Mutations in a minibinder against a TrfB domain protein

The binder covers a surface of helices and loops, where hydrophobic and aromatic side chains lie among charged ones. This surface belongs to a TrfB transcriptional repressor protein domain-containing protein from Betaproteobacteria, and the binder is a helical miniprotein of 70 residues. All structures and outcomes here are computed predictions, untested by experiment.

Target sequence: MKLKRLSPDEFDSLPWMAKTRFHDQTWSILRAVLVDGRTQADVATEYGVSKQRVNSLMGDFKRNYIAQAAATSNAVVSVTLEMPEQLALEVAGLLDALKACTDEDKKTEALEKAQNAVRRATKLLKG

Starting binder sequence: SDDFETELFEGYMLANMSGNEKQKAIFLTLMKLVEIADANRDSPEGRKLMARTIDLGEAALDQAEREAAQ

The two are predicted to dock like this:
């Protein structure tokens, strides 16, 4: 489902892309996928690199984009997700504790710790 | 799986550009679940998680497409 691609102006205007350590070839590869809508396999062939290399560059872009987008968001959202029961019980317990707590500094610290624990578990599994 | 991860990321970008915080959270969570499932692809649990994540991701992409058509 290709819903929308970045325009050339949107891509070129990304602040962190303008100051990134990416080489000129990296810029061209990312533009071909994200602006031109070309498959990673075709771009890999055109630029004489492996598909794995293109995928790695896309991964770097995704992480930077998400980090920037998250830094500008203060939204609280409701989502419905399926997850293992034991994880669901732990998350429910955390949410109940957040609702009951009146100390904003403790709530901020608890959320940071929870986020870090999820990040560490993800890193361990990819490891 | 690389193509599916790219579709989820495109959904995330659409949601971000549209200011749709609910969709942003949904696609971000799905992207993380794909990472976890892929890291565990050699186990029955990881393969089951991947199948469920694909179903949820396709539903989320369909919903995002319907909203974008408005």
């Amino acid at each position: 489902m290709k819903l929308k691609r970045l325009s050339p102006d949107e891509f070129d205007s990304l602040p962190w892309m303008a100051k990134t350590r990416f080489h000129d070839q990296t810029w061209s590869i990312l533009r071909a996928v994200l602006v031109d809508g070309r498959t990673q396999a075709d771009v890999a062939t055109e630029y004489g690199v492996s598909k794995q290399r293109v995928n790695s560059l896309m991964g770097d872009f995704k992480r930077n984009y998400i980090a920037q987008a998250a830094a500008t968001s203060n939204a609280v959202v409701s989502v419905t997700l399926e997850m293992p029961e034991q994880l669901a019980l732990e998350v429910a317990g955390l949410l109940d504790a957040l609702k009951a707590c009146t100390d904003e500094d403790k709530k901020t610290e608890a959320l940071e710790k929870a986020q870090n624990a999820v990040r560490r578990a993800t890193k361990l599994l990819k490891g | 799986s690389d193509d599916f991860e790219t579709e989820l990321f495109e959904g995330y970008m659409l949601a971000n550009m549209s200011g749709n915080e609910k969709q942003k959270a949904i696609f971000l969570t799905l992207m993380k679940l794909v990472e976890i499932a892929d890291a565990n692809r050699d186990s029955p649990e990881g393969r089951k998680l991947m199948a469920r994540t694909i179903d949820l991701g396709e539903a989320a992409l369909d919903q995002a497409e319907r909203e974008a058509a408005q």

Each mutant is made from, and compared with, the parent sequence, meaning the best design up to that point.

1. What happens with Tyr12Phe, in the binder's first helix, where the tyrosine rests against the target's Tyr65, Ile66 and Ala69? Predicted affinity is about the same, and the parent sequence stays. Phenylalanine keeps those neighbours, suggesting that the ring matters more than the hydroxyl. Elsewhere, binder Glu21 loses contact with target Ser73 and Ala75.

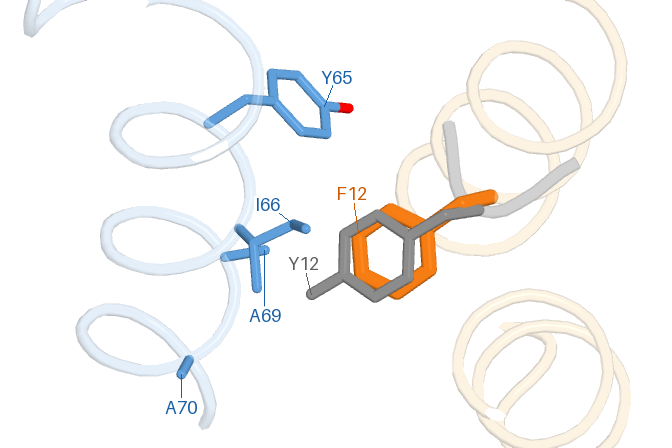
Tyr12Phe is shown with the old side chain in gray, the new one in orange, and target Tyr65, Ile66, Ala69 and Ala70 in blue. Only one of the repeated predictions is pictured each time, with dashes for its possible hydrogen bonds; the description keeps to bonds found in a majority of the models.

2. How does Phe9Ile fare, replacing a first-helix ring that nestles among target Leu34, Phe61, Lys62 and Tyr65? The mutant is predicted to bind more weakly and is dropped. It has no reliable modelled position on the target. Isoleucine branches close to the backbone, which may suit both the helix and this hydrophobic patch poorly.

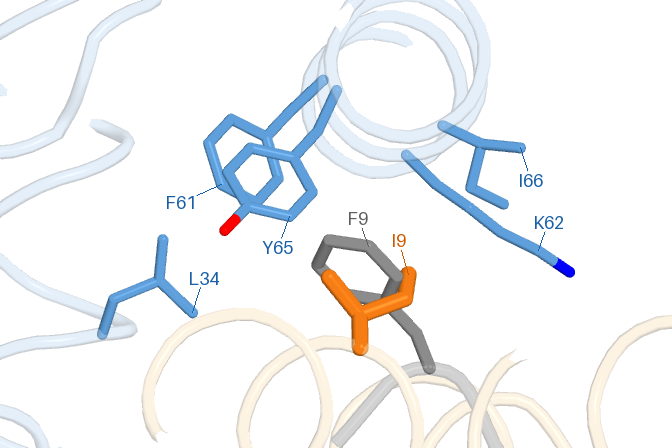
Phe9Ile appears with target Leu34, Phe61, Lys62, Tyr65 and Ile66.

3. What if Phe9Ser replaces that same ring while Arg52His, in the third helix, replaces an arginine salt-bridged to target Glu82? Predicted binding is weaker, and neither mutation is kept. The new contacts are uncertain. Serine offers little hydrophobic surface, and histidine is shorter than arginine and mostly uncharged, so either could be responsible.

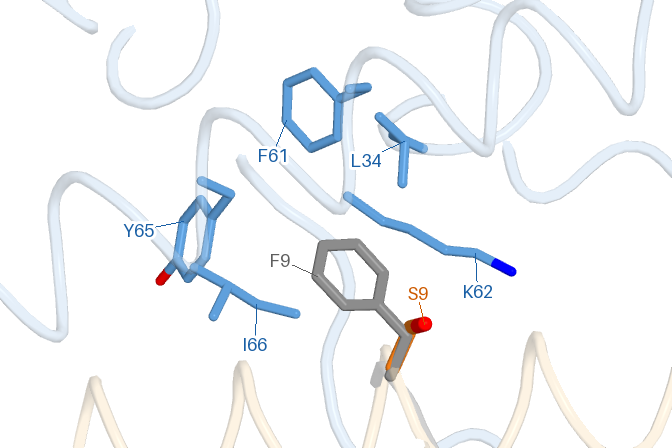
Phe9Ser is laid onto the parent's pose beside target Leu34, Phe61, Lys62 and Tyr65.

4. In the first helix, Thr6 hydrogen-bonds to target Gln40, while Asn16 both hydrogen-bonds to and leans on target Tyr65, so what follows from Thr6Val with Asn16His? The pair is predicted to diminish binding and is set aside. No dependable complex emerges. Valine lacks threonine's hydroxyl and histidine has a different hydrogen-bonding geometry from asparagine, so either polar link may suffer.

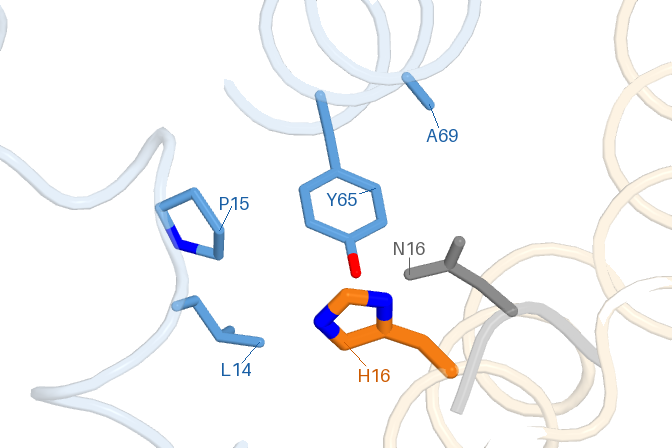
Asn16His is drawn with target Leu14, Pro15, Tyr65 and Ala69.

5. What does Leu14Pro do at a first-helix position that touches target Leu3? This mutant is expected to be a weaker binder, so leucine stays. Its placement is unresolved. Proline cannot donate a backbone hydrogen bond and probably distorts a helix that carries much of the interface.

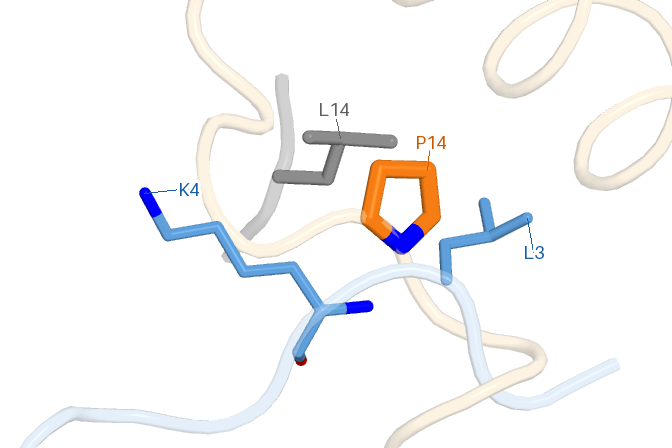
Leu14Pro is superimposed on the parent's pose near target Leu3 and Lys4.

6. How does the second helix take Leu28Ser and Asn40Leu, where the leucine lies against target Ile66 and the asparagine only grazes target Leu125? Predicted binding is essentially unchanged, and the parent sequence is retained. Neither new residue holds a lasting contact with the target, and binder Glu21 stops packing against target Ala75. Leu28 seems dispensable, at least in this pairing.

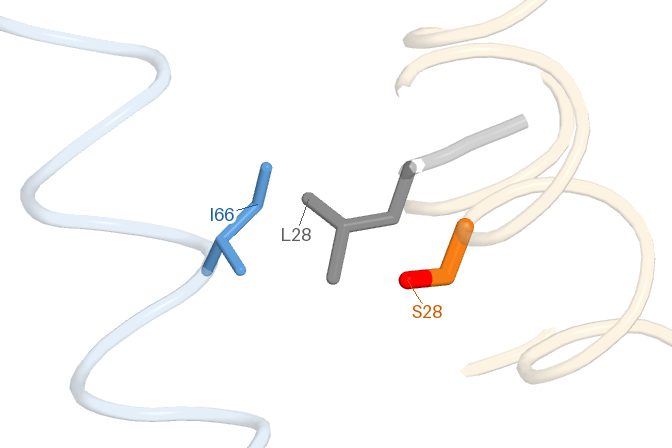
Leu28Ser is shown beside target Ile66.

7. What comes of combining Phe9Leu, at the patch formed by target Leu34, Phe61, Lys62 and Tyr65, with Asn16His, at the hydrogen bond to Tyr65? Predicted affinity is lower, and the pair is discarded. The binding arrangement is unclear. Asn16His also occurs in mutant 4, which makes it a suspect, but neither mutant separates it from its companion.

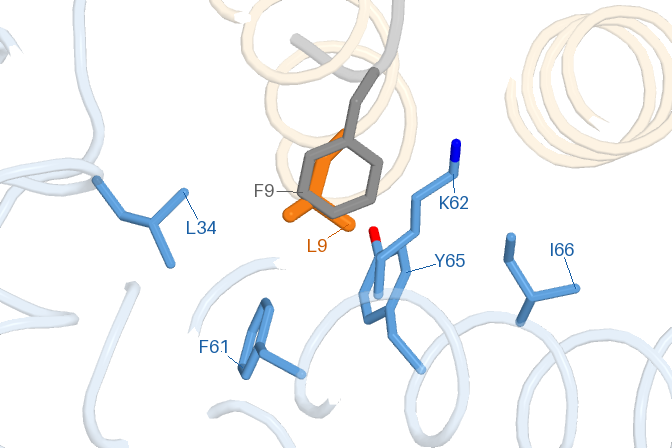
Phe9Leu is seen with target Leu34, Phe61, Lys62, Tyr65 and Ile66.

8. What about Asn16Phe alone, which puts an aromatic ring in place of the amide bonded to target Tyr65? The mutation is predicted to diminish binding and is not kept. The new ring cannot be located with confidence. Phenylalanine's side chain cannot form the hydrogen bond, and any ring-to-ring packing apparently fails to compensate.

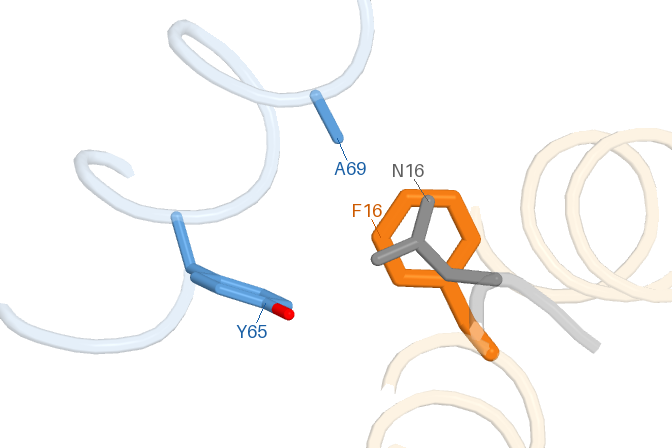
Asn16Phe appears beside target Tyr65 and Ala69.

9. How does Asn16Glu compare, offering target Tyr65 a carboxylate in place of that amide? The mutant is predicted to bind more weakly, so asparagine remains. Its contacts cannot be assigned reliably. Glutamate can accept a hydrogen bond but is longer and charged, which suggests that this site prefers a compact, neutral polar group.

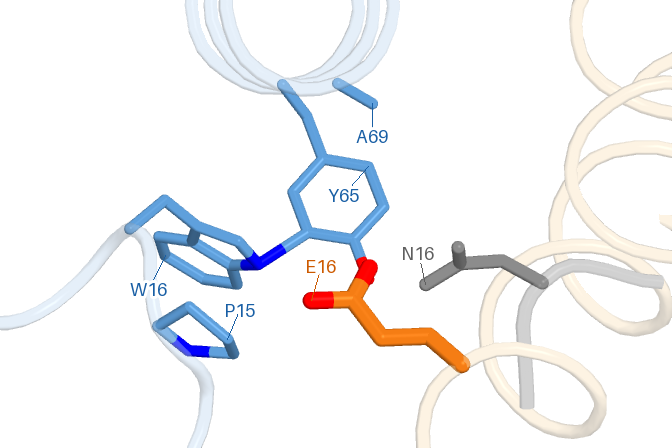
Asn16Glu is drawn with target Pro15, Trp16, Tyr65 and Ala69.

10. What is the effect of Asn40Trp, at the second-helix position that just brushes target Leu125? Predicted binding is weaker, and the parent sequence stands. No convincing docked arrangement is found, and so faint an original contact does not explain the loss. Since leucine is tolerated here in mutant 6, tryptophan's bulk may be the difficulty.

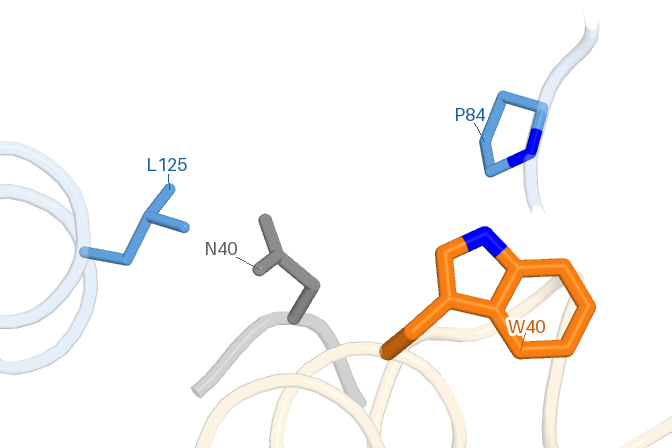
Asn40Trp is laid onto the parent's pose near target Pro84 and Leu125.

11. What happens when Leu14Lys replaces the first-helix leucine touching target Leu3 with a long, positively charged side chain? Predicted affinity is higher, and this mutant becomes the parent sequence. Lys14 lies along target Lys4 and Leu6, hydrogen-bonds to the backbone of target Arg5, and forms a salt bridge with target Glu10. The binder's own Glu10 also gains contact with target Leu34. Longer reach and a hydrogen-bond donor probably let position 14 engage the target's N-terminal loop more fully.

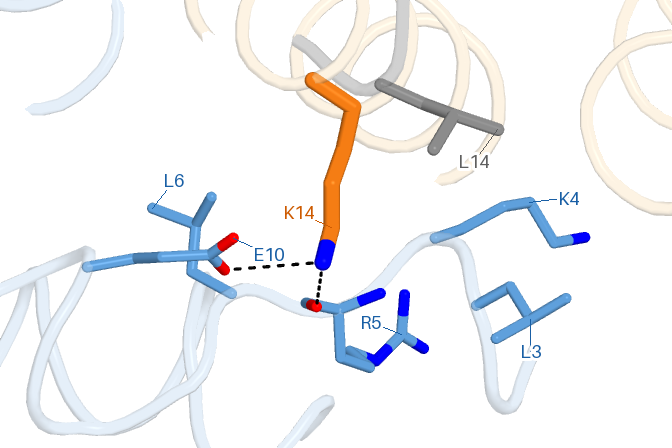
Leu14Lys is shown with target Leu3, Lys4, Arg5, Leu6 and Glu10.

12. How do Asn16Tyr and Met17Asn fare together, changing first-helix residues that respectively hydrogen-bond to target Tyr65 and rest against target Glu10? The mutant is expected to be a much weaker binder and is dropped. Its interface is undetermined. A bulky ring at position 16 fits the earlier losses there, although removing methionine's nonpolar surface may also contribute.

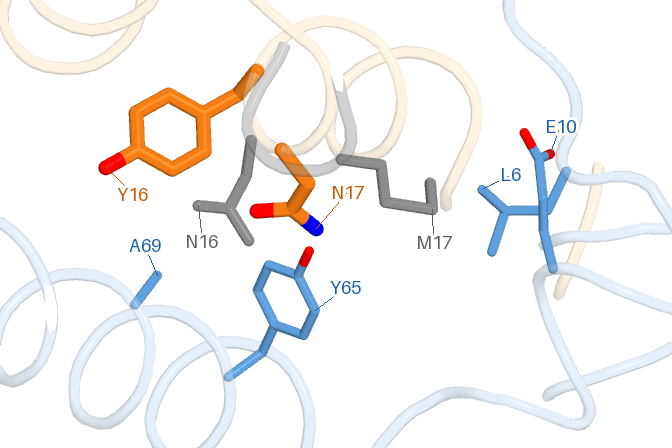
Asn16Tyr and Met17Asn are overlaid on the parent's pose with target Leu6, Glu10, Tyr65 and Ala69.

13. What does Glu21Tyr do in the second helix, where glutamate hydrogen-bonds to Ser73 in a target loop? Predicted affinity is far lower, so glutamate stays. No trustworthy placement results. The hydrogen bond alone is an unlikely explanation, because mutant 1 loses it at no evident cost; the large ring or the missing charge may matter more.

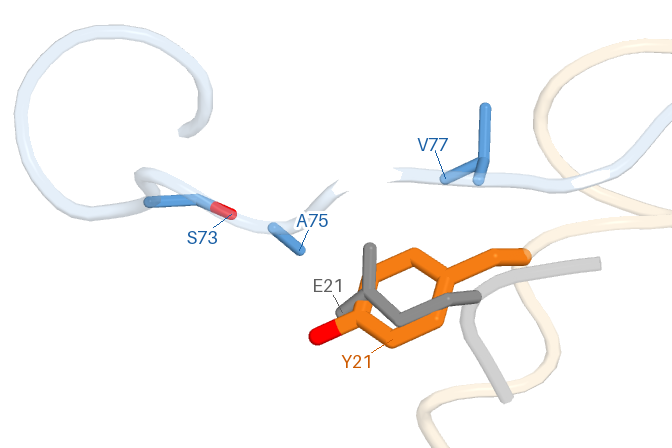
Glu21Tyr appears with target Ser73, Ala75 and Val77.

14. What follows from Ala39Ser, at a second-helix position with no persistent target contact in the current parent sequence? The mutant is predicted to bind about as tightly and is not carried forward. Serine likewise finds no stable partner on the target, so its small hydroxyl seems to be accommodated without adding anything.

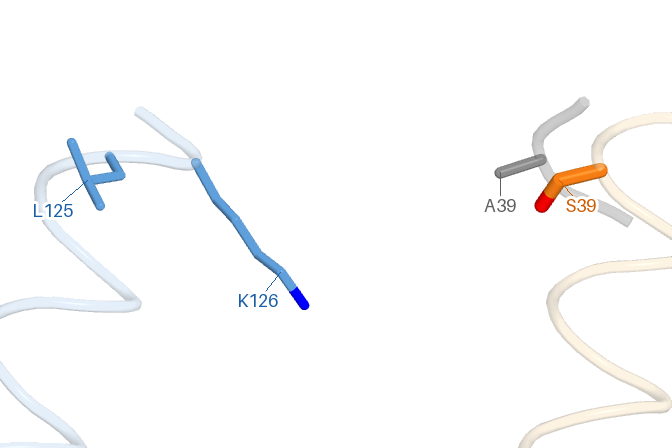
Ala39Ser is drawn beside target Leu125 and Lys126.

15. And what of Ala39Trp, which swaps that same unengaged alanine for a large indole ring? Predicted binding is much weaker, and alanine is retained. The complex is too uncertain to reveal new contacts. With serine tolerated, a plausible reading is that there is little room beside the target's C-terminal helix.

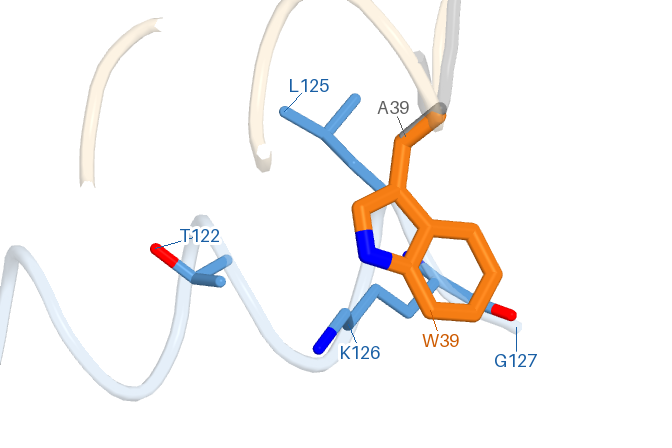
Ala39Trp is superimposed on the parent's pose near target Thr122, Leu125, Lys126 and Gly127.

16. Binder Glu10 lies against target Lys4, Arg5 and Leu34, and binder Lys14 engages target Lys4, Arg5, Leu6 and Glu10, so what do Glu10Ile and Lys14Trp do together in the first helix? They are predicted to boost binding, and both enter the parent sequence. Ile10 meets target Leu3 and Arg5, while Trp14 hydrogen-bonds to the backbone of target Lys4 and covers target Lys4, Leu6 and Glu10. Binder Glu7 now touches target Lys2, hydrogen-bonds to the backbone of Leu3 and forms a salt bridge with Arg5. Target Glu10 loses its salt bridge to position 14 and its contact with binder Met17. A closer fit along the loop may outweigh these losses, though neither mutation can be credited alone.

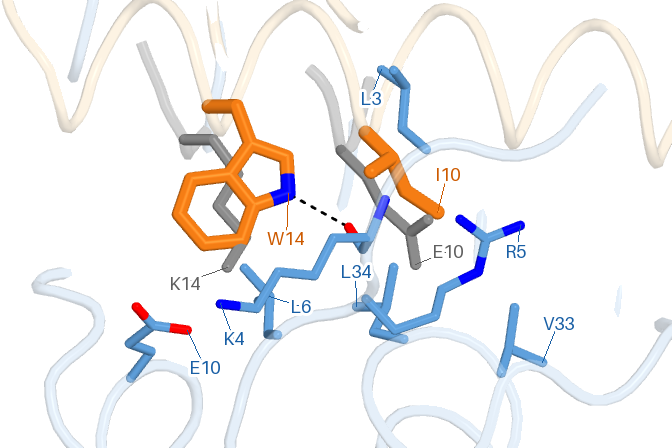
Glu10Ile and Lys14Trp are shown with target Leu3, Lys4, Arg5, Leu6, Glu10 and Leu34.

17. How does Phe9Leu behave by itself in this parent sequence, where the ring still sits among target Leu34, Phe61, Lys62 and Tyr65? The mutant is predicted to bind more tightly and is adopted. Leu9 touches only Phe61 and Lys62, and binder Trp14 loses target Leu6, but target Lys62 gains packing from binder Met31 and a salt bridge with binder Glu35. Leucine, smaller than phenylalanine and better suited to a helix than isoleucine, may let the second helix settle against Lys62. This points toward Asn16His as the liability in mutant 7, although the parent sequences differ.

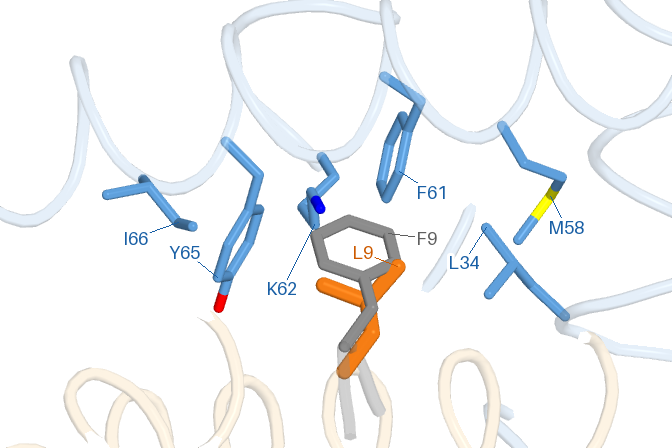
Phe9Leu appears with target Leu34, Met58, Phe61, Lys62, Tyr65 and Ile66.

The best design overall is mutant 17, which differs from the start by Phe9Leu, Glu10Ile and Leu14Trp. Its predicted affinity is far higher than that of the starting binder, and its interface is modelled with confidence.

Final binder sequence: SDDFETELLIGYMWANMSGNEKQKAIFLTLMKLVEIADANRDSPEGRKLMARTIDLGEAALDQAEREAAQ

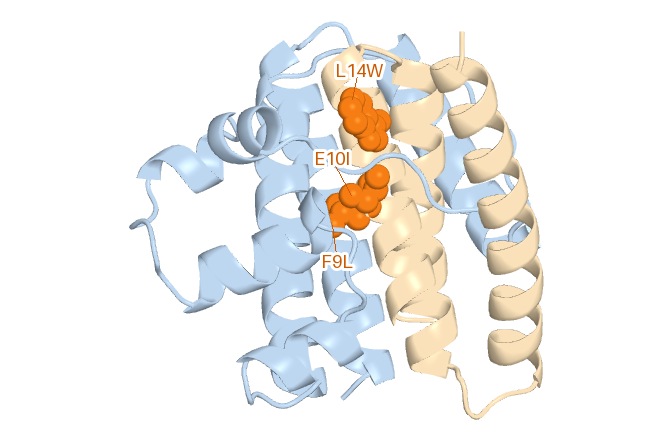
The final complex is shown with the target in pale blue, the binder in pale orange, and the side chains that differ from the start as orange spheres.

For this target, the predictions favor a binder whose first helix carries most of the interface. Along the target's N-terminal loop, they favor glutamate at binder position 7 and isoleucine at 10, together with a large side chain at 14, such as tryptophan, that both packs and donates a hydrogen bond to the backbone. Against the target helix bearing Phe61, Lys62 and Tyr65, they favor leucine at binder position 9, an aromatic ring at 12 and asparagine at 16, with Met13 adding nonpolar packing. The binder's second helix lends support through Glu21 at target Ser73 and through Met31 and Glu35 at target Lys62, with a small residue at 39.

The same predictions argue against isoleucine at binder position 9, proline at 14, rings or a negative charge at 16, tyrosine at 21, and tryptophan at 39 or 40.